The binder, an antibody Fv, covers a largely helical face of a bacterial DUF3800 domain-containing protein, where arginines and acidic residues mingle with tyrosines and leucines. Every structure and outcome here is computed, and none rests on a binding measurement.

Target: MLYLYLDESGDLGFDFVNKKPSNFFTVTILALMGSAANRSLINSVKNTIKRKLNKKSDMMELKGSKTSLGVLKYFYSQCKGIEFDIYSLTLNKKRLYAHLTKDKERVYNYVVRLAMDKIPLEAAHSRIYLVVDKSKARPEIAEFNSYIMRELKGRIDPKIPVDIYHYLSHESLGLQAVDIFCWGIFRKYEKRDMEWFNVFWKEKVRYDSVYLP

Starting design: VH: DVQLQESGPSLVKPSQTLSLTCSVTGDTSSYYRWSWIRKFPGNRLEYMGFVFLAVFTNYNPSLKSRISITRDTSKNQYYLDLNSVTTEDTATYYCANEYLSYWGQGTLVTVSA VL: DIVLTQSPATLSVTPGNSVSLSCRASQSSNSLIHWYQQKSHESPRLLIKYRSYLVSGIPSRFSGSGSGTDFTLSINSVETEDFGMYFCQQKSGLLATFGGGTKLEIK

Numbering runs sequentially along each chain. Binder residues are marked VH or VL, and unmarked residues are the target's.

## Mutant 1: VH 30, 33, 55

VH Ser30, whose backbone hydrogen-bonds to Arg150, changes to Asn; VH Arg33, close to Arg113, to Glu; and VH Val55, against Leu96 and Leu100, to Ile. This mutant should bind far more avidly than the starting design, and becomes the incumbent. VH Glu33 forms a salt bridge with Arg113 and a hydrogen bond with Tyr110. VH Asn30 adds packing on Arg150, while VH Ile55 retains Leu100. Turning repulsion into attraction probably helps, though no mutation is isolated.

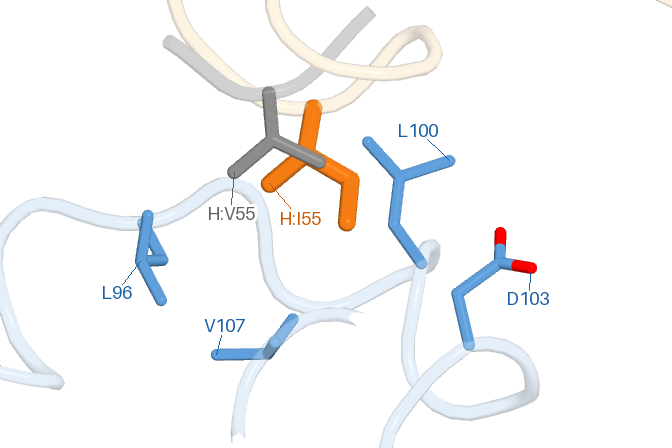
VH Val55 to Ile near Leu96 and Leu100, with the old side chain gray, the new one orange and target residues blue. The close-ups each come from a single predicted structure, whose polar contacts are dashed; the discussion ignores those that don't recur across predictions.

## Mutant 2: VH 32, VL 50, 94

VH Tyr32, hydrogen-bonded to Asn109 and Glu143, changes to Phe; VL Tyr50, on Gly154 and Arg155, to Trp; and VL Leu94, on Leu114 and Tyr211, to Val. The interface is predicted to bind far worse. VL Trp50 keeps its partners, but VL Val94 only grazes Tyr211, and VH Phe32 lacks the hydroxyl for either hydrogen bond. Both losses plausibly contribute.

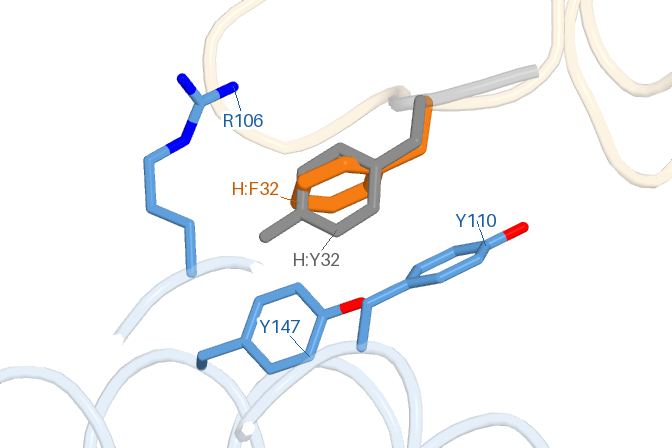
VH Tyr32 to Phe near Arg106, Tyr110 and Tyr147, with the old binder overlaid on the new pose.

## Mutant 3: VH 29, 56, VL 50

VH Ser29, brushing Glu143, changes to Arg; VH Phe56, against Leu96, Tyr110 and Tyr211, to Asn; and VL Tyr50, on Gly154 and Arg155, to Leu. The modelled grip loosens. VH Arg29 makes only glancing contact, VH Asn56 reaches just Leu212, and VL Leu50 just Arg155. Small, polar Asn probably covers the hydrophobic patch poorly.

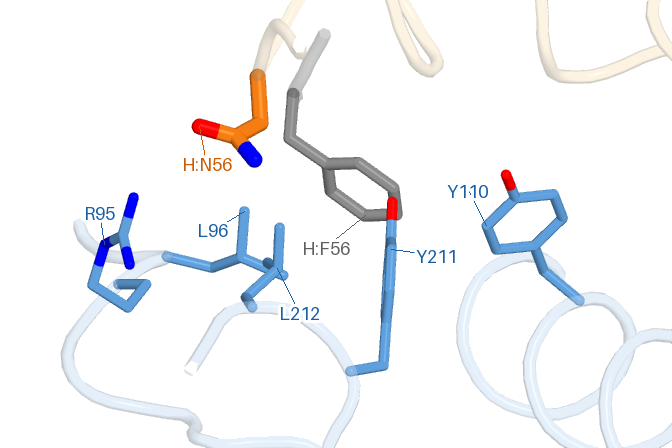
VH Phe56 to Asn near Leu96, Tyr110, Tyr211 and Leu212.

## Mutant 4: VH 31, VL 30

VH Tyr31, resting on Arg150, changes to Arg, and VL Asn30, skimming Lys118, Pro120 and Glu122, to Glu. The computed outcome is negative for binding. VL Glu30 gains a salt bridge with Lys118, but VH Arg31 puts positive charge beside Arg150, and VH Tyr32 loses Asn109. These costs may outweigh the new bridge.

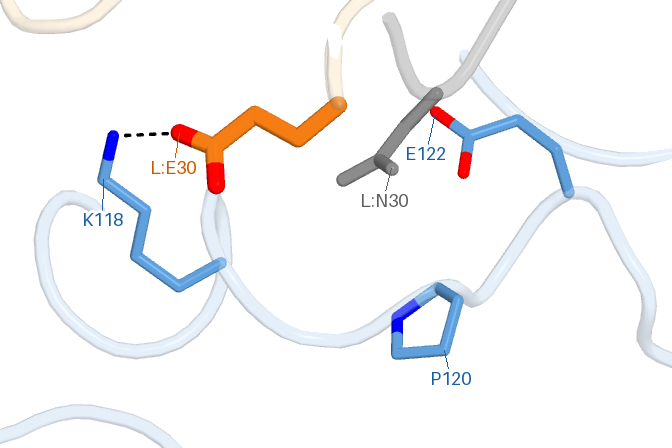
VL Asn30 to Glu near Lys118, Pro120 and Glu122.

## Mutant 5: VH 32, VL 50, 53

VH Tyr32, bonded to Asn109 and Glu143, changes to Ile; VL Tyr50, on Gly154 and Arg155, to Glu; and VL Tyr53, along Ile156 to Pro158, to Asn. This binder is expected to bind far less avidly than the incumbent. No reliable pose emerges, so its contacts cannot be read. Removing three interface rings together may sacrifice too much packing.

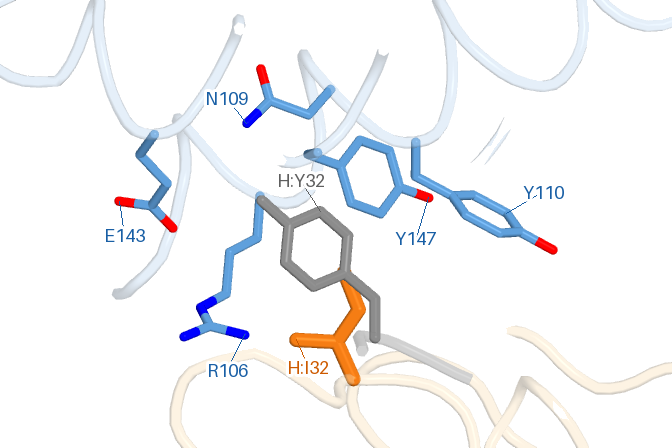
VH Tyr32 to Ile near Arg106, Asn109, Glu143 and Tyr147.

## Mutant 6: VH 98, VL 31, 50

VH Glu98, bonded to Arg113 and Tyr147, changes to Asp; VL Ser31, against Glu122, to His; and VL Tyr50, on Gly154 and Arg155, to Lys. The modelled interface binds worse. The pose shifts, and VH Asp98 pairs with Arg150 instead. VL His31 finds no lasting partner and VL Lys50 merely brushes Lys153, suggesting that lost VL packing contributes.

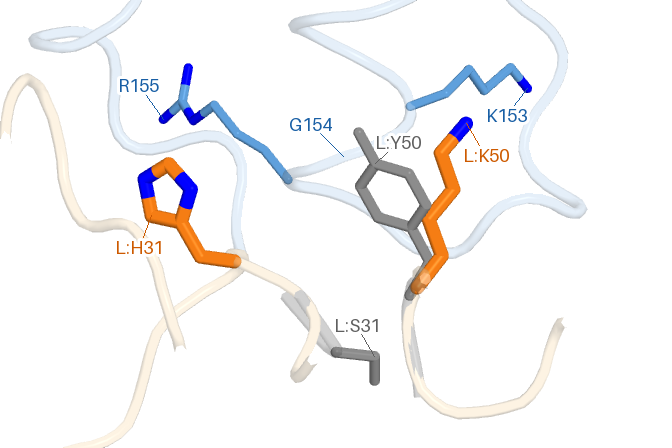
VL Tyr50 to Lys and VL Ser31 to His near Lys153, Gly154 and Arg155, with the old binder overlaid on the new pose.

## Mutant 7: VH 50, 53, VL 50

VH Phe50, against Tyr110, changes to Tyr; VH Leu53, spanning Asp103 and Arg106, to Asp; and VL Tyr50, on Gly154 and Arg155, to Phe. The predicted grip weakens. VH Tyr50 adds hydrogen bonds to Tyr110 and Tyr211, and VL Phe50 packs as before. VH Asp53 pairs with Arg106 but sits near Asp103, whose like charge may offset these gains.

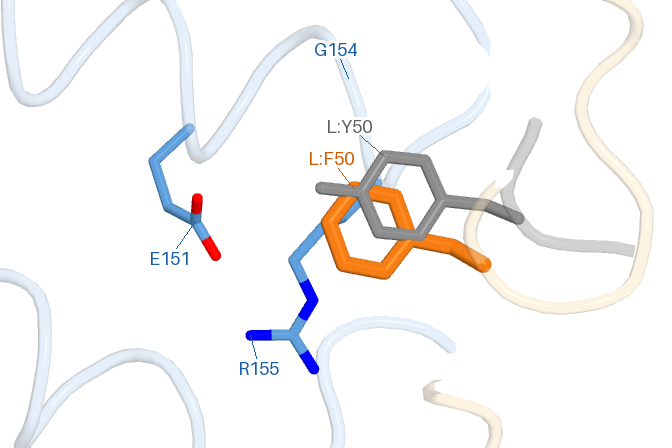
VL Tyr50 to Phe near Glu151, Gly154 and Arg155.

## Mutant 8: VH 53, VL 50, 94

VH Leu53, spanning Asp103 and Arg106, changes to Thr; VL Tyr50, on Gly154 and Arg155, to Lys; and VL Leu94, on Leu114 and Tyr211, to Val. The computed effect on binding is negative. VH Thr53 loses Asp103 and VL Val94 loses Leu114, probably through shorter reach. VL Lys50 pairs with Glu151 but lies beside the like-charged Arg155.

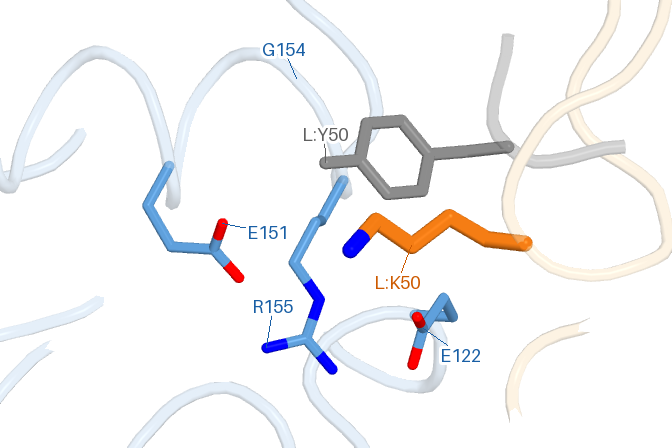
VL Tyr50 to Lys near Glu151, Gly154 and Arg155.

## Mutant 9: VH 30, 53, VL 50

VH Asn30, against Arg150, changes to Arg; VH Leu53, spanning Asp103 and Arg106, to Asn; and VL Tyr50, on Gly154 and Arg155, to Phe. This mutant should bind less avidly than the incumbent. VH Arg30 adds a hydrogen bond to Ser146, and VL Phe50 trades Gly154 for Asp117. VH Asn53 scarcely reaches Arg106, and VH Glu33 loses its salt bridge; either could account for the decline.

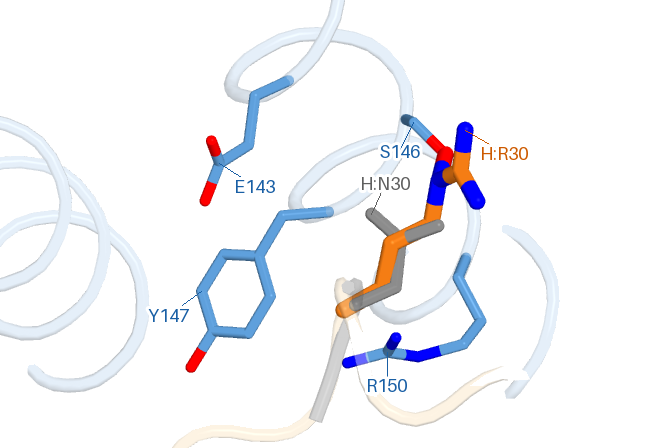
VH Asn30 to Arg near Ser146, Tyr147 and Arg150.

## Mutant 10: VH 55, 99

VH Ile55, on Leu100, reverts to Val, and VH Tyr99, on Arg150, changes to Leu. The interface is predicted to bind about the same, so the incumbent stays. VH Val55 touches Leu96, Tyr97 and Leu100, whereas VH Leu99 makes no lasting contact. Gains and losses may cancel.

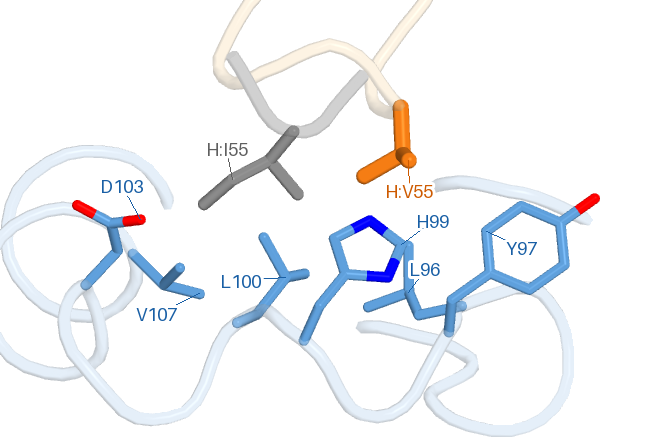
VH Ile55 to Val near Leu96, Tyr97 and Leu100.

## Mutant 11: VL 32, 53

VL Leu32, grazing Asp117 and Arg155, changes to Lys. VL Tyr53, lying along Ile156 to Pro158 and bonded to the Asp157 backbone, changes to Arg. The modelled grip tightens, and both mutations join the incumbent. VL Lys32 hydrogen-bonds to the Asp117 backbone despite nearby Arg155. VL Arg53 bonds to the Ile156 backbone and still packs on that loop. Long hydrogen-bond donors seem to suit these backbone carbonyls.

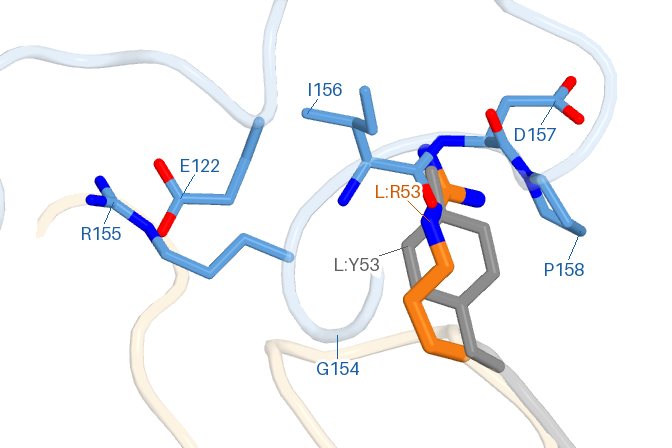
VL Tyr53 to Arg near Ile156, Asp157 and Pro158.

## Mutant 12: VH 53, 98, VL 29

VH Leu53, spanning Asp103 and Arg106, changes to Tyr; VH Glu98, bonded to Arg113 and Tyr147, to Asp; and VL Ser29, without a steady partner, to Val. The computed outcome is positive for binding, making this the incumbent. VH Tyr53 keeps both partners, while VH Asp98 and VL Val29 make no lasting contact. VH Tyr31 takes over from VH Tyr32 at Arg106 and Asn109. That rearrangement may help, but the contacts do not clearly explain the gain.

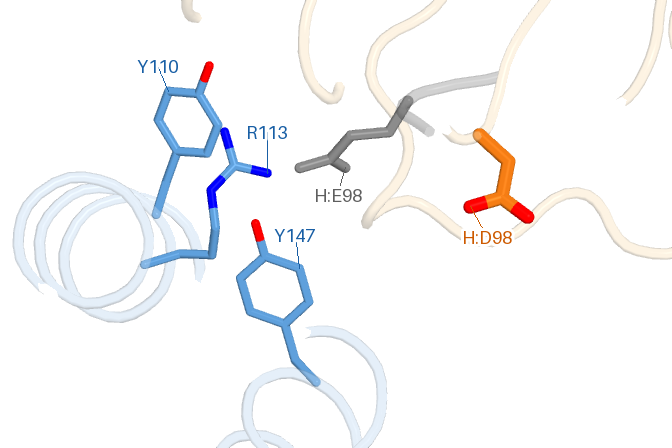
VH Glu98 to Asp near Tyr110, Arg113 and Tyr147.

## Mutant 13: VH 31, 50, VL 50

Three rings change to Leu: VH Tyr31, now bonded to Asn109 and Glu143; VH Phe50, brushing Tyr110; and VL Tyr50, on Glu122, Gly154 and Arg155. This binder is expected to bind less avidly than the incumbent. VH Leu31 only skims Arg150, VH Leu50 loses contact, and VL Leu50 gives up Glu122. Losing the VH Tyr31 network is a likely cost.

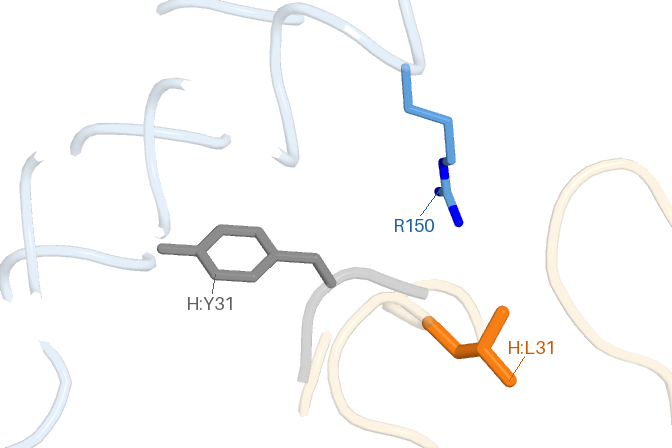
VH Tyr31 to Leu near Arg150, with the old binder overlaid on the new pose.

## Mutant 14: VH 30, 31, 56

VH Asn30, now brushing Arg106, changes to Asp; VH Tyr31, bonded to Asn109 and Glu143, to Ser; and VH Phe56, against Leu96, Val107, Tyr110, Tyr211 and Leu212, to Tyr. The predicted interface binds far worse. The pose shifts and VH Asp30 pairs with Arg150, but VH Ser31 loses contact and VH Tyr56 moves toward Arg95 and Pro213. Two anchors appear to be disrupted at once.

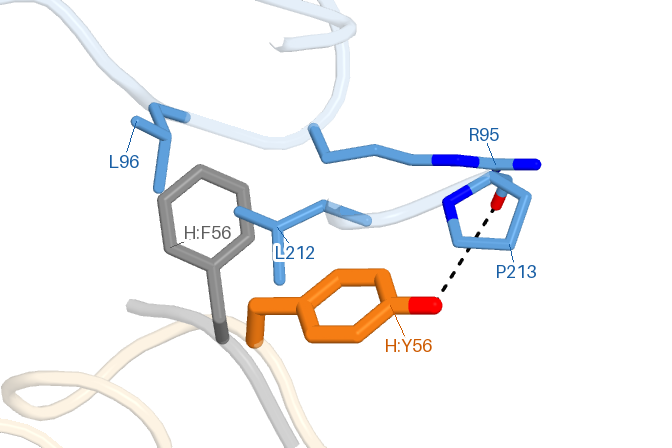
VH Phe56 to Tyr near Arg95, Leu96, Leu212 and Pro213, with the old binder overlaid on the new pose.

## Mutant 15: VH 33, VL 53

VH Glu33, bonded to Tyr110 and Arg113, changes to Gly, and VL Arg53, against Ile156 and Asp157, to Glu. The modelled grip loosens sharply. In a shifted pose, VH Gly33 has no partner and VL Glu53 just grazes Lys153. Gly cannot form the salt bridge, and Glu cannot donate a hydrogen bond to the Ile156 carbonyl, so both probably contribute.

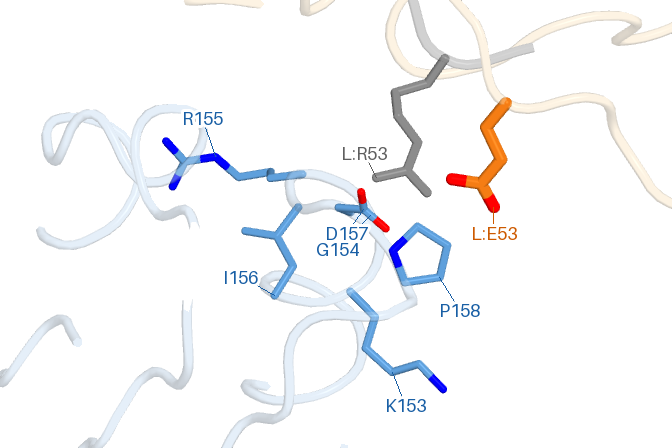
VL Arg53 to Glu near Lys153, Ile156 and Asp157.

## Mutant 16: VH 52, 58

VH Phe52, on Tyr110 and Tyr147, changes to Tyr, and VH Asn58, hydrogen-bonded to Tyr211, to Val. The computed outcome is negative for binding. VH Tyr52 gains a bond to the Arg106 backbone, but VH Tyr31 loses Arg106 and Asn109, perhaps displaced by the added hydroxyl. The nonpolar VH Val58 forfeits the Tyr211 bond.

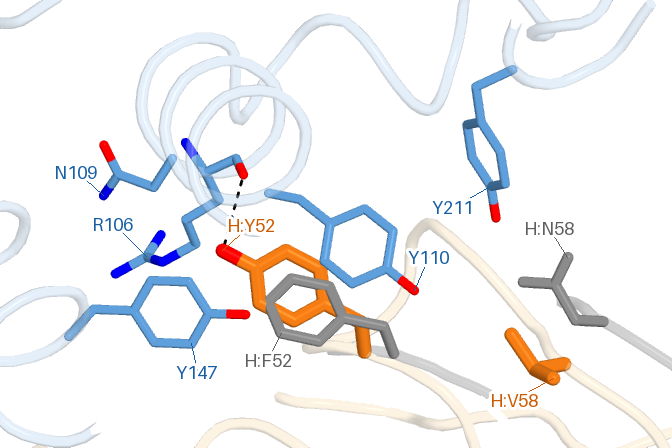
VH Phe52 to Tyr and VH Asn58 to Val near Arg106, Tyr110, Tyr147 and Tyr211.

## What the target wants

The best design is mutant 12, which also carries the mutations of mutants 1 and 11. It is predicted to bind far better than the starting design, with a confidently modelled interface.

Final design: VH: DVQLQESGPSLVKPSQTLSLTCSVTGDTSNYYEWSWIRKFPGNRLEYMGFVFYAIFTNYNPSLKSRISITRDTSKNQYYLDLNSVTTEDTATYYCANDYLSYWGQGTLVTVSA VL: DIVLTQSPATLSVTPGNSVSLSCRASQSVNSKIHWYQQKSHESPRLLIKYRSRLVSGIPSRFSGSGSGTDFTLSINSVETEDFGMYFCQQKSGLLATFGGGTKLEIK

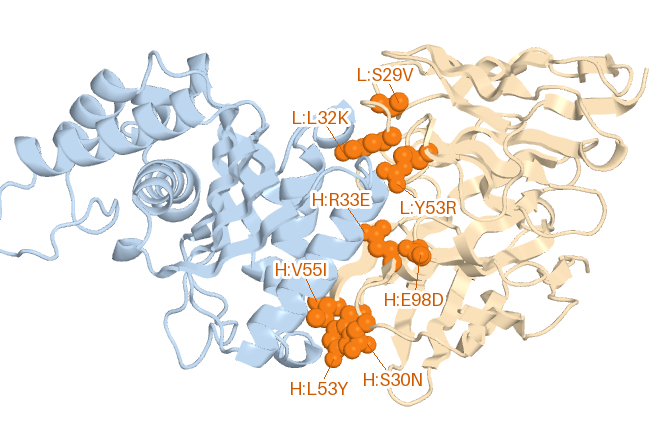
The final complex, with the target pale blue, the binder pale orange and side chains that differ from the start as orange spheres.

Mutations always came in groups, so preferences at single positions are inferences. The predictions favor an acid at VH 33 facing Arg113, and a CDR-H1 tyrosine, at VH 31 or 32, bonding to Asn109 and Glu143. In CDR-H2, they favor Phe at VH 52 and 56 for packing around Tyr110, a bulky uncharged residue at VH 53 spanning Asp103 and Arg106, and Asn at VH 58 for Tyr211. In VL, they favor Lys32 and Arg53 as donors to the target's backbone, Tyr50 over Gly154 and Arg155, and Leu94 reaching Leu114.

They disfavor shrinking these side chains, adding hydroxyls at VH 52 or 56, and placing positive charge at VH 31 or 33 or acids at position 53 of either chain. On this mixed surface, a new salt bridge does not appear to repay lost packing or a nearby like charge.